A tryptophan near the N terminus of the target, a BrnT family toxin from bacteria, marked a binding site made of loops and neighboring helix and strand residues. The binder was a nanobody, and residues were numbered sequentially along each chain. Nothing was measured experimentally: all structures and binding effects were computed predictions.

Target sequence: MMNWAQIAGFDWNEGNSRKNSEKHSVGQSEAEAIFFNEPLLVLEDSKHSQTEARLHALGETDDARLLHITFTLRHNDTLIRVISARDMHRKERAVYEQVKKDS

Starting nanobody: QVQLVESGGGLVQAGGSLRLSCAASGSSISTYIMGWYRQAPGKQRELVAAIVVDGKTAYGDFVKGRFTISRGNAKNTVYLQMNSLSVEDTAVYYCAAREPTRPFAPYQYWGQGTQVTVSS

Here is the predicted structure of the unmutated complex.
């Protein structure tokens, strides 16, 4: 369960910033934006990771781009480390759009 | 509703130390997540250090144990102790505050910044 009150920002370095920009054309500010906008759907990855929990977010940028972001928490769960950011797939978009209608 | 004013910047020799202060007014900092950011010319603004409401701290990778953020709630002030400074630390340093809310807000309140210049 995410403790949003303990989140102080994002953990960026060249390793994750350049990778997502080059692979999926998602900028650092663009990826951050979905965490500031509503609705935001967050799911924990139930497929097991022994050392680091992975989470998945579905959200919307300031320009209405719909993103899927894989992320983890670093520094005692105070920083969001974006691992992968990409456009939503069709099924993800359908789920997200239903949540928008219900909210 | 919080105003932030940084002080303590200046010129310092490589290997030296500085202590930055961020005095807050208008609201108690005890309810905010407080951060120090820096921006050098031509670079993106980057997180230096943060302290959350319960006192946990986080640091940018480049800090490597050289800096310490702390909070004086009685004085409504956040500090950044910077040791072992190098030329690469030259930047404008900003104090920032955000409410610990869901959903996130970006850091909402920012100081005007204080210049740190490290000479070799």
């Amino acid at each position: 369960m995410m403790n949003w009150a303990q989140i102080a920002g994002f953990d960026w370095n060249e390793g994750n910033s350049r990778k997502n920009s080059e692979k999926h054309s998602v900028g650092q500010s663009e990826a951050e934006a979905i965490f500031f906008n509503e609705p935001l759907l967050v799911l924990e990855d139930s497929k097991h990771s022994q050392t680091e929990a992975r989470l998945h977010a579905l959200g919307e940028t300031d320009d209405a781009r719909l993103l899927h972001i894989t992320f983890t928490l670093r520094h005692n769960d105070t920083l969001i480390r974006v691992i992968s950011a990409r456009d939503m797939h069709r099924k993800e978009r359908a789920v997200y759009e239903q949540v928008k209608k219900d909210s | 509703q919080v105003q932030l004013v940084e002080s303590g910047g200046g010129l310092v020799q490589a290997g030296g130390s500085l202590r930055l202060s961020c005095a807050a007014s208008g609201s108690s900092i005890s309810t905010y997540i407080m951060g120090w950011y820096r921006q050098a010319p031509g670079k993106q603004r980057e997180l230096v250090a943060a302290i959350v409401v319960d006192g946990k701290t986080a640091y940018g990778d480049f800090v490597k144990g050289r800096f310490t953020i702390s909070r004086g709630n009685a004085k409504n002030t956040v500090y950044l102790q910077m040791n072992s400074l190098s030329v690469e630390d030259t930047a404008v340093y900003y104090c920032a505050a955000r409410e610990p809310t869901r959903p996130f807000a970006p850091y909402q309140y920012w100081g005007q910044g204080t210049q740190v210049t490290v000479s070799s």

In the starting model, the binder's CDR3 set Phe104 against target Trp4, Ile7, Phe35, Phe36 and Ile80, while its Arg98 and Tyr107 hydrogen-bonded to the target backbone at Ile7 and Ala8. CDR2 met target Gln6, His75, Thr78 and Leu79. Each candidate was compared with the best design up to that point, termed the parent sequence.

With V52T in CDR2 and R98K in CDR3, the complex was predicted to be more stable. Thr52 kept valine's contact with target Gln6 and also reached Thr78, while Lys98 preserved the hydrogen bond to the Ile7 backbone. Binder Phe104 exchanged target Phe36 for Leu40. A small hydroxyl-bearing side chain may have suited the polar surroundings of position 52, but neither substitution could be credited separately. Both were carried forward.

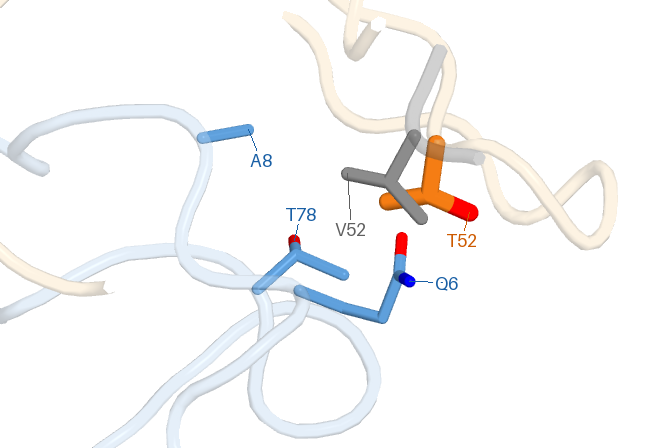
V52T is shown with target Gln6, Ala8 and Thr78, with the old side chain gray, the new one orange and the target residues blue. Only one of the repeated predictions is pictured each time, with dashes for its possible hydrogen bonds; the text goes by what most predictions agree on, which may be fewer bonds.

Once T52V and Y107L were made, the binder was expected to grip the target far more loosely than the parent sequence. No reliable bound arrangement emerged. Thr52 had contacted target Gln6 and Thr78, and Tyr107 had rested on Ala8 and bonded to its backbone. Since the starting design had accommodated valine, losing the tyrosine was the likelier cause, although this was not isolated.

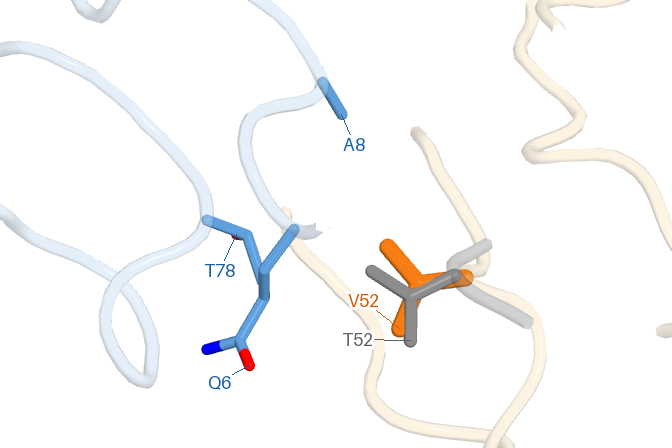
T52V is shown with target Gln6, Ala8 and Thr78.

Taken on its own, D54T in CDR2 appeared binding-neutral in the model. Aspartate and threonine both only grazed target Gln6, suggesting that the charge mattered little here. Binder Lys56 gained a hydrogen bond to the target's Asn76 backbone without evident benefit, and the parent sequence was retained.

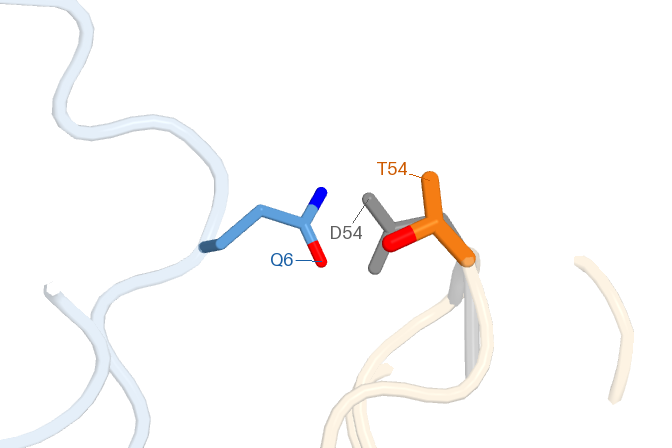
D54T is shown beside target Gln6.

In the presence of Y59W in CDR2, predicted binding was enhanced. Tyrosine had made only marginal contact with target His75 and Leu79, whereas tryptophan lay against His75 and hydrogen-bonded to it through the binder backbone. The broader indole ring plausibly offered the histidine a better packing surface. Y59W joined the parent sequence.

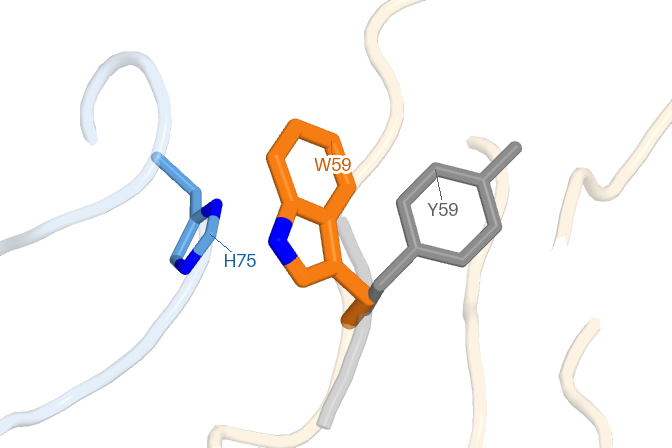
Y59W is shown beside target His75.

When the binder acquired T52Y, the computed complex was far less stable. Threonine had fitted against target Gln6 and Thr78, but the tyrosine candidate could not be placed with confidence. The ring was probably too bulky for this space.

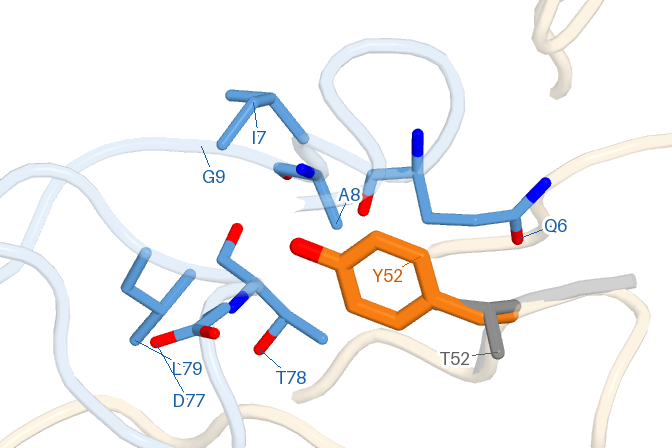
T52Y is overlaid on the parent pose with target Gln6, Ile7, Ala8, Gly9, Asp77, Thr78 and Leu79.

After D54Y, the binder was predicted to hold the target more loosely. Tyrosine packed against target Gln6, which aspartate had only brushed, and binder Thr52 gained a hydrogen bond to the same residue. These added contacts did not explain the decline, and the substitution was dropped.

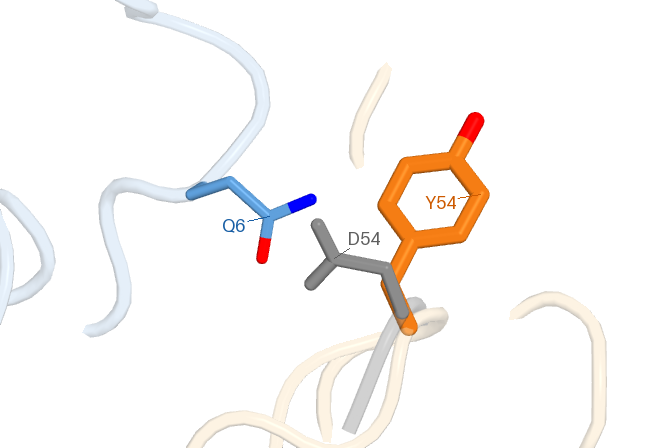
D54Y is shown beside target Gln6.

By itself, W59L appeared to disfavor modelled binding. Leucine kept the backbone hydrogen bond to target His75 but lost the packing against it. This suggested that tryptophan's advantage lay in its large, flat side chain and that the bond alone was insufficient. Trp59 was kept.

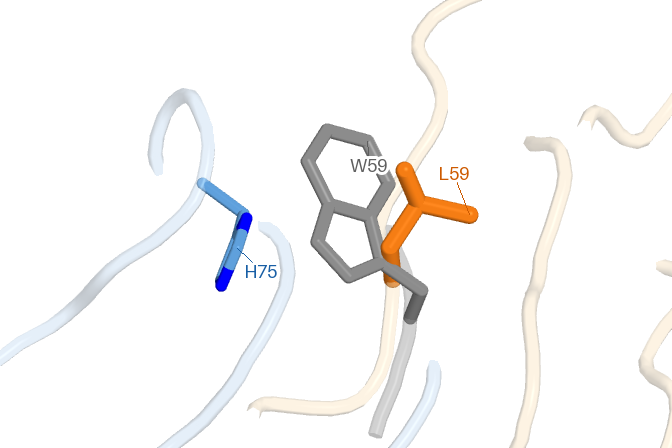
W59L is shown beside target His75.

With K98F present, predicted binding was greatly diminished, and no dependable pose was found. Lysine had donated a hydrogen bond to the backbone of target Ile7. A phenyl ring has no equivalent donor, and its rigid bulk may also have fitted poorly against this loop.

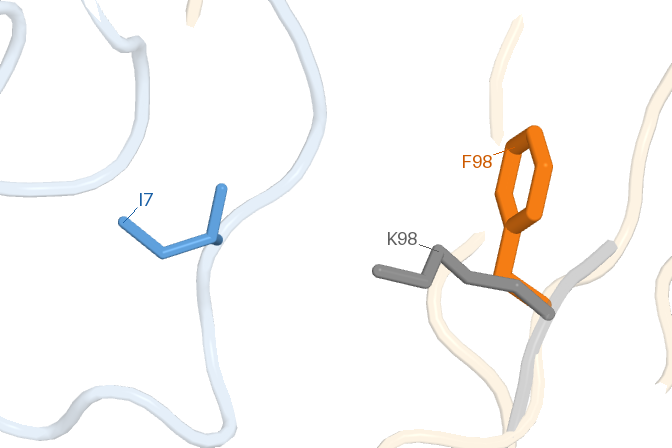
K98F is overlaid on the parent pose with target Ile7.

Given P106L in CDR3, the complex was expected to be less stable. Leucine contacted target Phe36 as proline had, and binder Phe104 regained its contact with that residue, so the contacts did not account for the loss. Proline, which was retained, may have helped by restricting the shape of the loop.

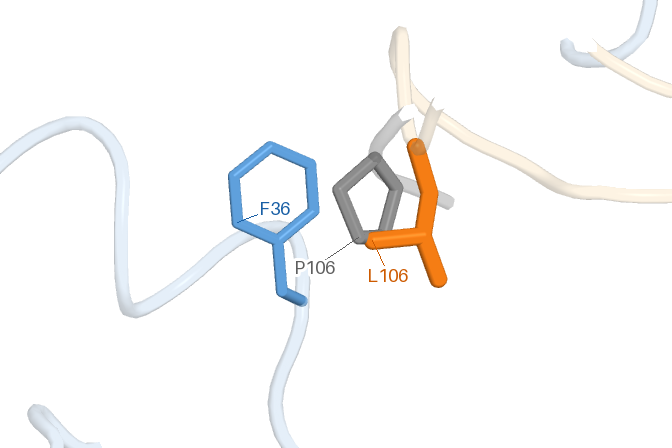
P106L is shown beside target Phe36.

Once T52R and K98S were introduced, the computed grip was far looser than that of the parent sequence. Arg52 still contacted target Gln6 and Thr78 and added hydrogen bonds to Thr78 and the Asn76 backbone. Ser98, however, lost the Ile7 bond and made no lasting contact. Packing also shifted elsewhere: binder Phe104 left target Phe35 and Leu40 and gained Phe10, and binder Ala58 replaced Lys56 against target Thr78. Serine was probably too short to reach the backbone, though the large arginine may also have disturbed the fit.

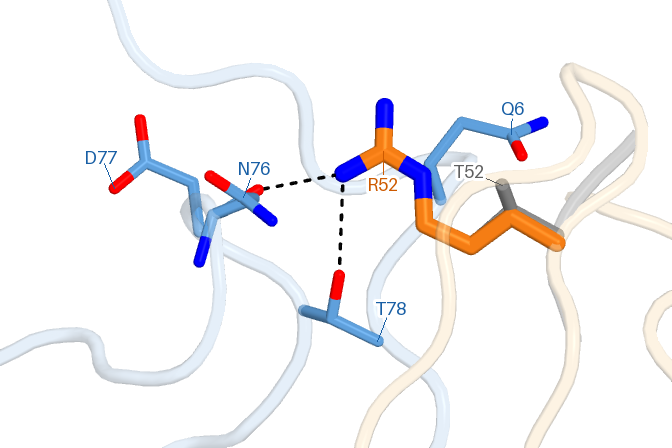
T52R is shown with target Gln6, Asn76, Asp77 and Thr78.

Taken alone, P100T in CDR3 appeared to favor binding in the prediction. Proline had packed against target Ala5, whereas threonine only skimmed Ala5 and Gln6. The gains lay nearby, where binder Lys98 added a hydrogen bond to the target's Ala5 backbone and binder Phe104 formed a main-chain hydrogen bond with the backbone of target Trp4. Binder Thr52 and Val53 lost their interactions with Gln6. Threonine may have let CDR3 settle more closely along the target's N-terminal loop, and the substitution was carried forward.

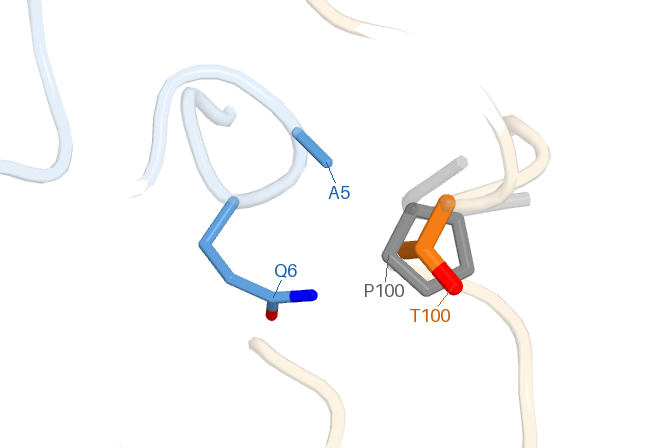
P100T is shown with target Ala5 and Gln6.

In the presence of K98W, modelled binding fell sharply, and the binder had no credible placement. Lysine had bonded to the target backbone at both Ala5 and Ile7. As with phenylalanine, an aromatic ring seemed unable to replace a slender, flexible chain ending in a charged donor.

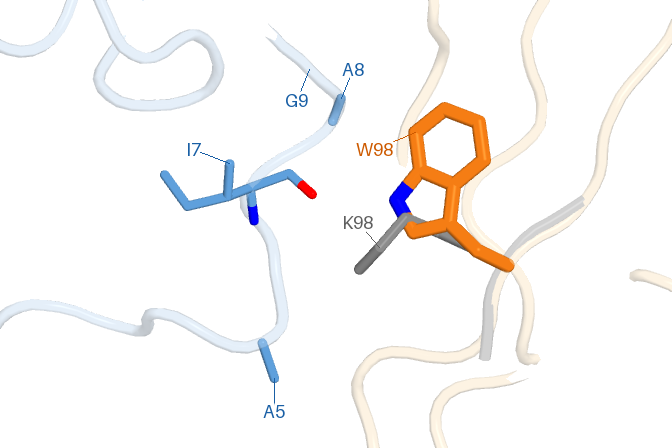
K98W is overlaid on the parent pose with target Ala5, Ile7, Ala8 and Gly9.

With A58L in CDR2 and R102Q in CDR3, the complex was predicted to be far less stable, and its geometry was uncertain. In the parent sequence, Ala58 had nestled against target His75 and Leu79, while Arg102 had lightly touched Ala5 and Glu38. Leucine may have crowded the alanine's site, but this candidate alone could not separate the substitutions.

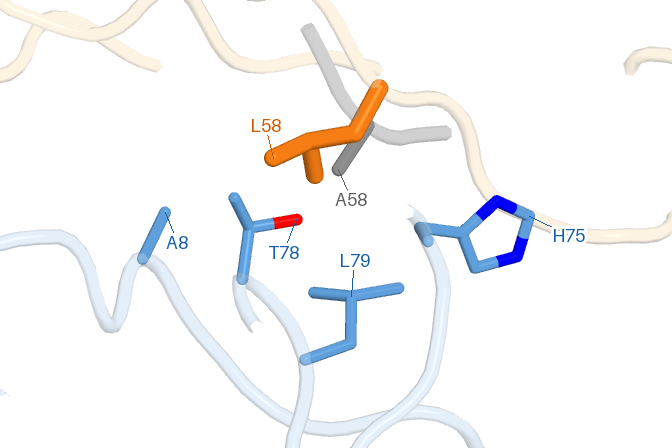
A58L is shown with target Ala8, His75, Thr78 and Leu79.

Once T100I was made, the binder was expected to grip less tightly. Isoleucine grazed target Ala5 and Gln6 as threonine had, but the hydrogen bonds from binder Lys98 to Ala5, Phe104 to Trp4 and Trp59 to His75 disappeared. Binder Thr52 and Val53 returned to Gln6. The contacts thus partly resembled those seen with proline, implying that threonine's smaller size or hydroxyl mattered beyond the removal of the proline ring.

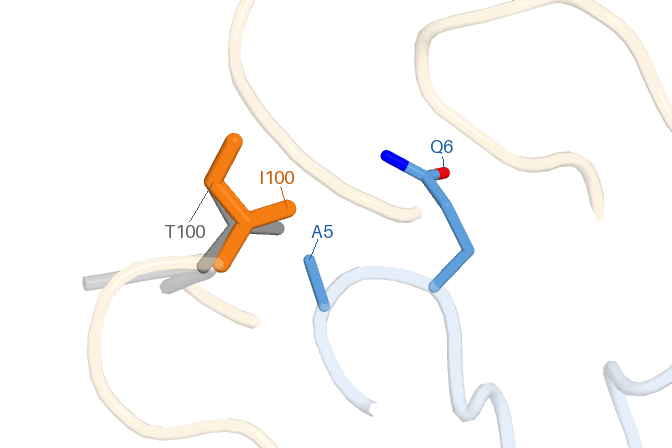
T100I is shown with target Ala5 and Gln6.

On its own, R102Q appeared to disfavor computed binding. Glutamine lost arginine's light contacts with target Ala5 and Glu38, and the bonds from binder Lys98 to Ala5 and Phe104 to Trp4 were lost too, although binder Thr52 gained one to Gln6. Attraction between arginine and the acidic Glu38 may have helped position CDR3. The penalty was smaller than when A58L was included, suggesting that leucine had added a cost of its own.

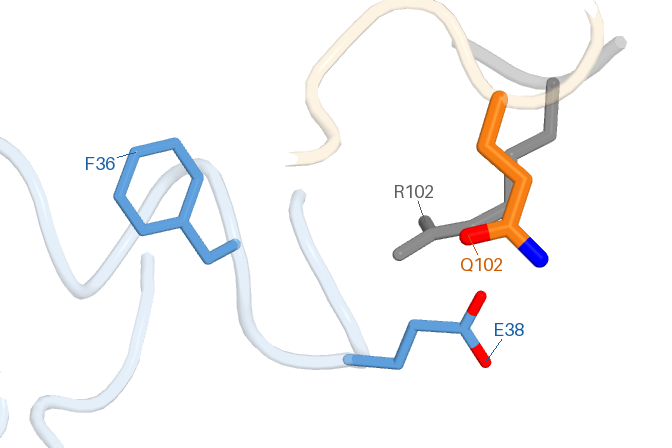
R102Q is shown with target Phe36 and Glu38.

In the presence of A58E and R102L, predicted binding was greatly diminished, and the binder adopted a different pose. Glu58 packed against and hydrogen-bonded to target Asn3 in place of alanine's contacts with His75 and Leu79. Leu102 lay on Phe36 and Glu38, whereas arginine had brushed Ala5 and Glu38. A larger, charged residue at position 58, the loss of arginine, or both may have disfavored the original arrangement.

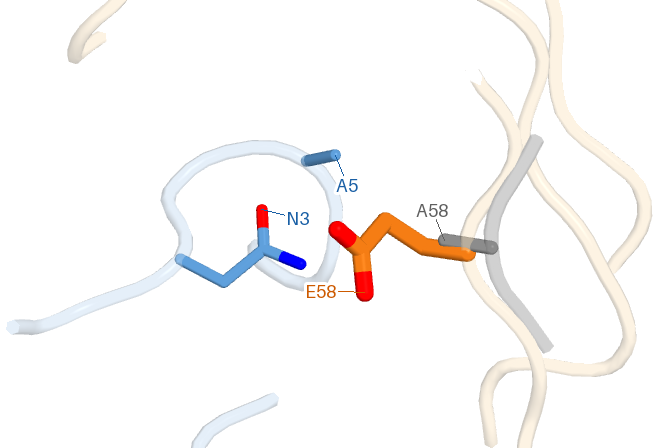
A58E is shown with target Asn3 and Ala5, with the parent binder overlaid on the new pose.

When the binder acquired S28D in CDR1, the modelled complex was about as stable as before. Neither serine nor aspartate made persistent contact with the target, consistent with a position outside the interface. The backbone bond from binder Trp59 to target His75 was lost at no evident cost. The parent sequence was kept.

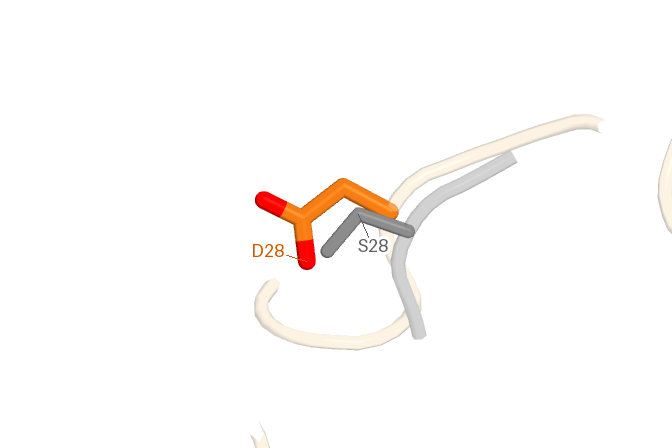
S28D is shown with no target residue close enough to draw.

The best design carried V52T, Y59W, R98K and P100T. It was predicted to bind far better than the starting nanobody, with moderate confidence in the modelled interface.

Final nanobody: QVQLVESGGGLVQAGGSLRLSCAASGSSISTYIMGWYRQAPGKQRELVAAITVDGKTAWGDFVKGRFTISRGNAKNTVYLQMNSLSVEDTAVYYCAAKETTRPFAPYQYWGQGTQVTVSS

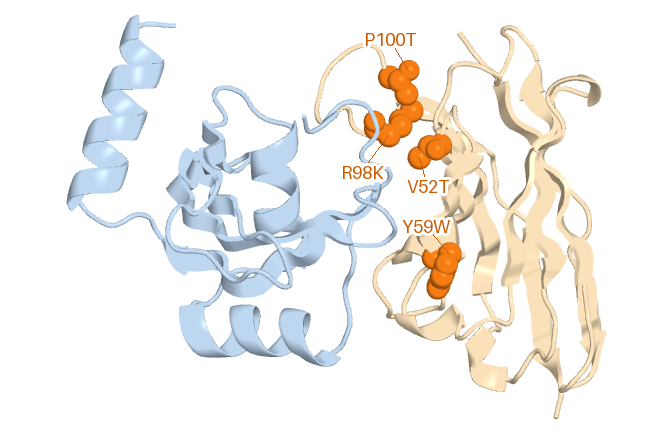
The final complex is shown with the target pale blue, the binder pale orange and the side chains that differ from the start as orange spheres.

Overall, the predictions favored a binder whose CDR3 hydrogen-bonded to the target backbone between Trp4 and Ala8. This was best served by a long, flexible donor at Lys98, a small polar residue at Thr100 and probably the phenol of Tyr107, with Arg102 and Pro106 retained. Binder Phe104, which was never varied, supplied an aromatic ring to the hydrophobic patch of target Trp4, Phe35, Leu40 and Ile80. In CDR2, the predictions favored small residues at positions 52 and 58, facing target Thr78, His75 and Leu79, and a broad tryptophan ring at 59 against His75. They disfavored tyrosine at 52 or 54, aromatic residues at 98, isoleucine at 100, leucine at 59 or 106, glutamine at 102 and probably larger side chains at 58. Added contacts alone did not reliably improve predicted binding.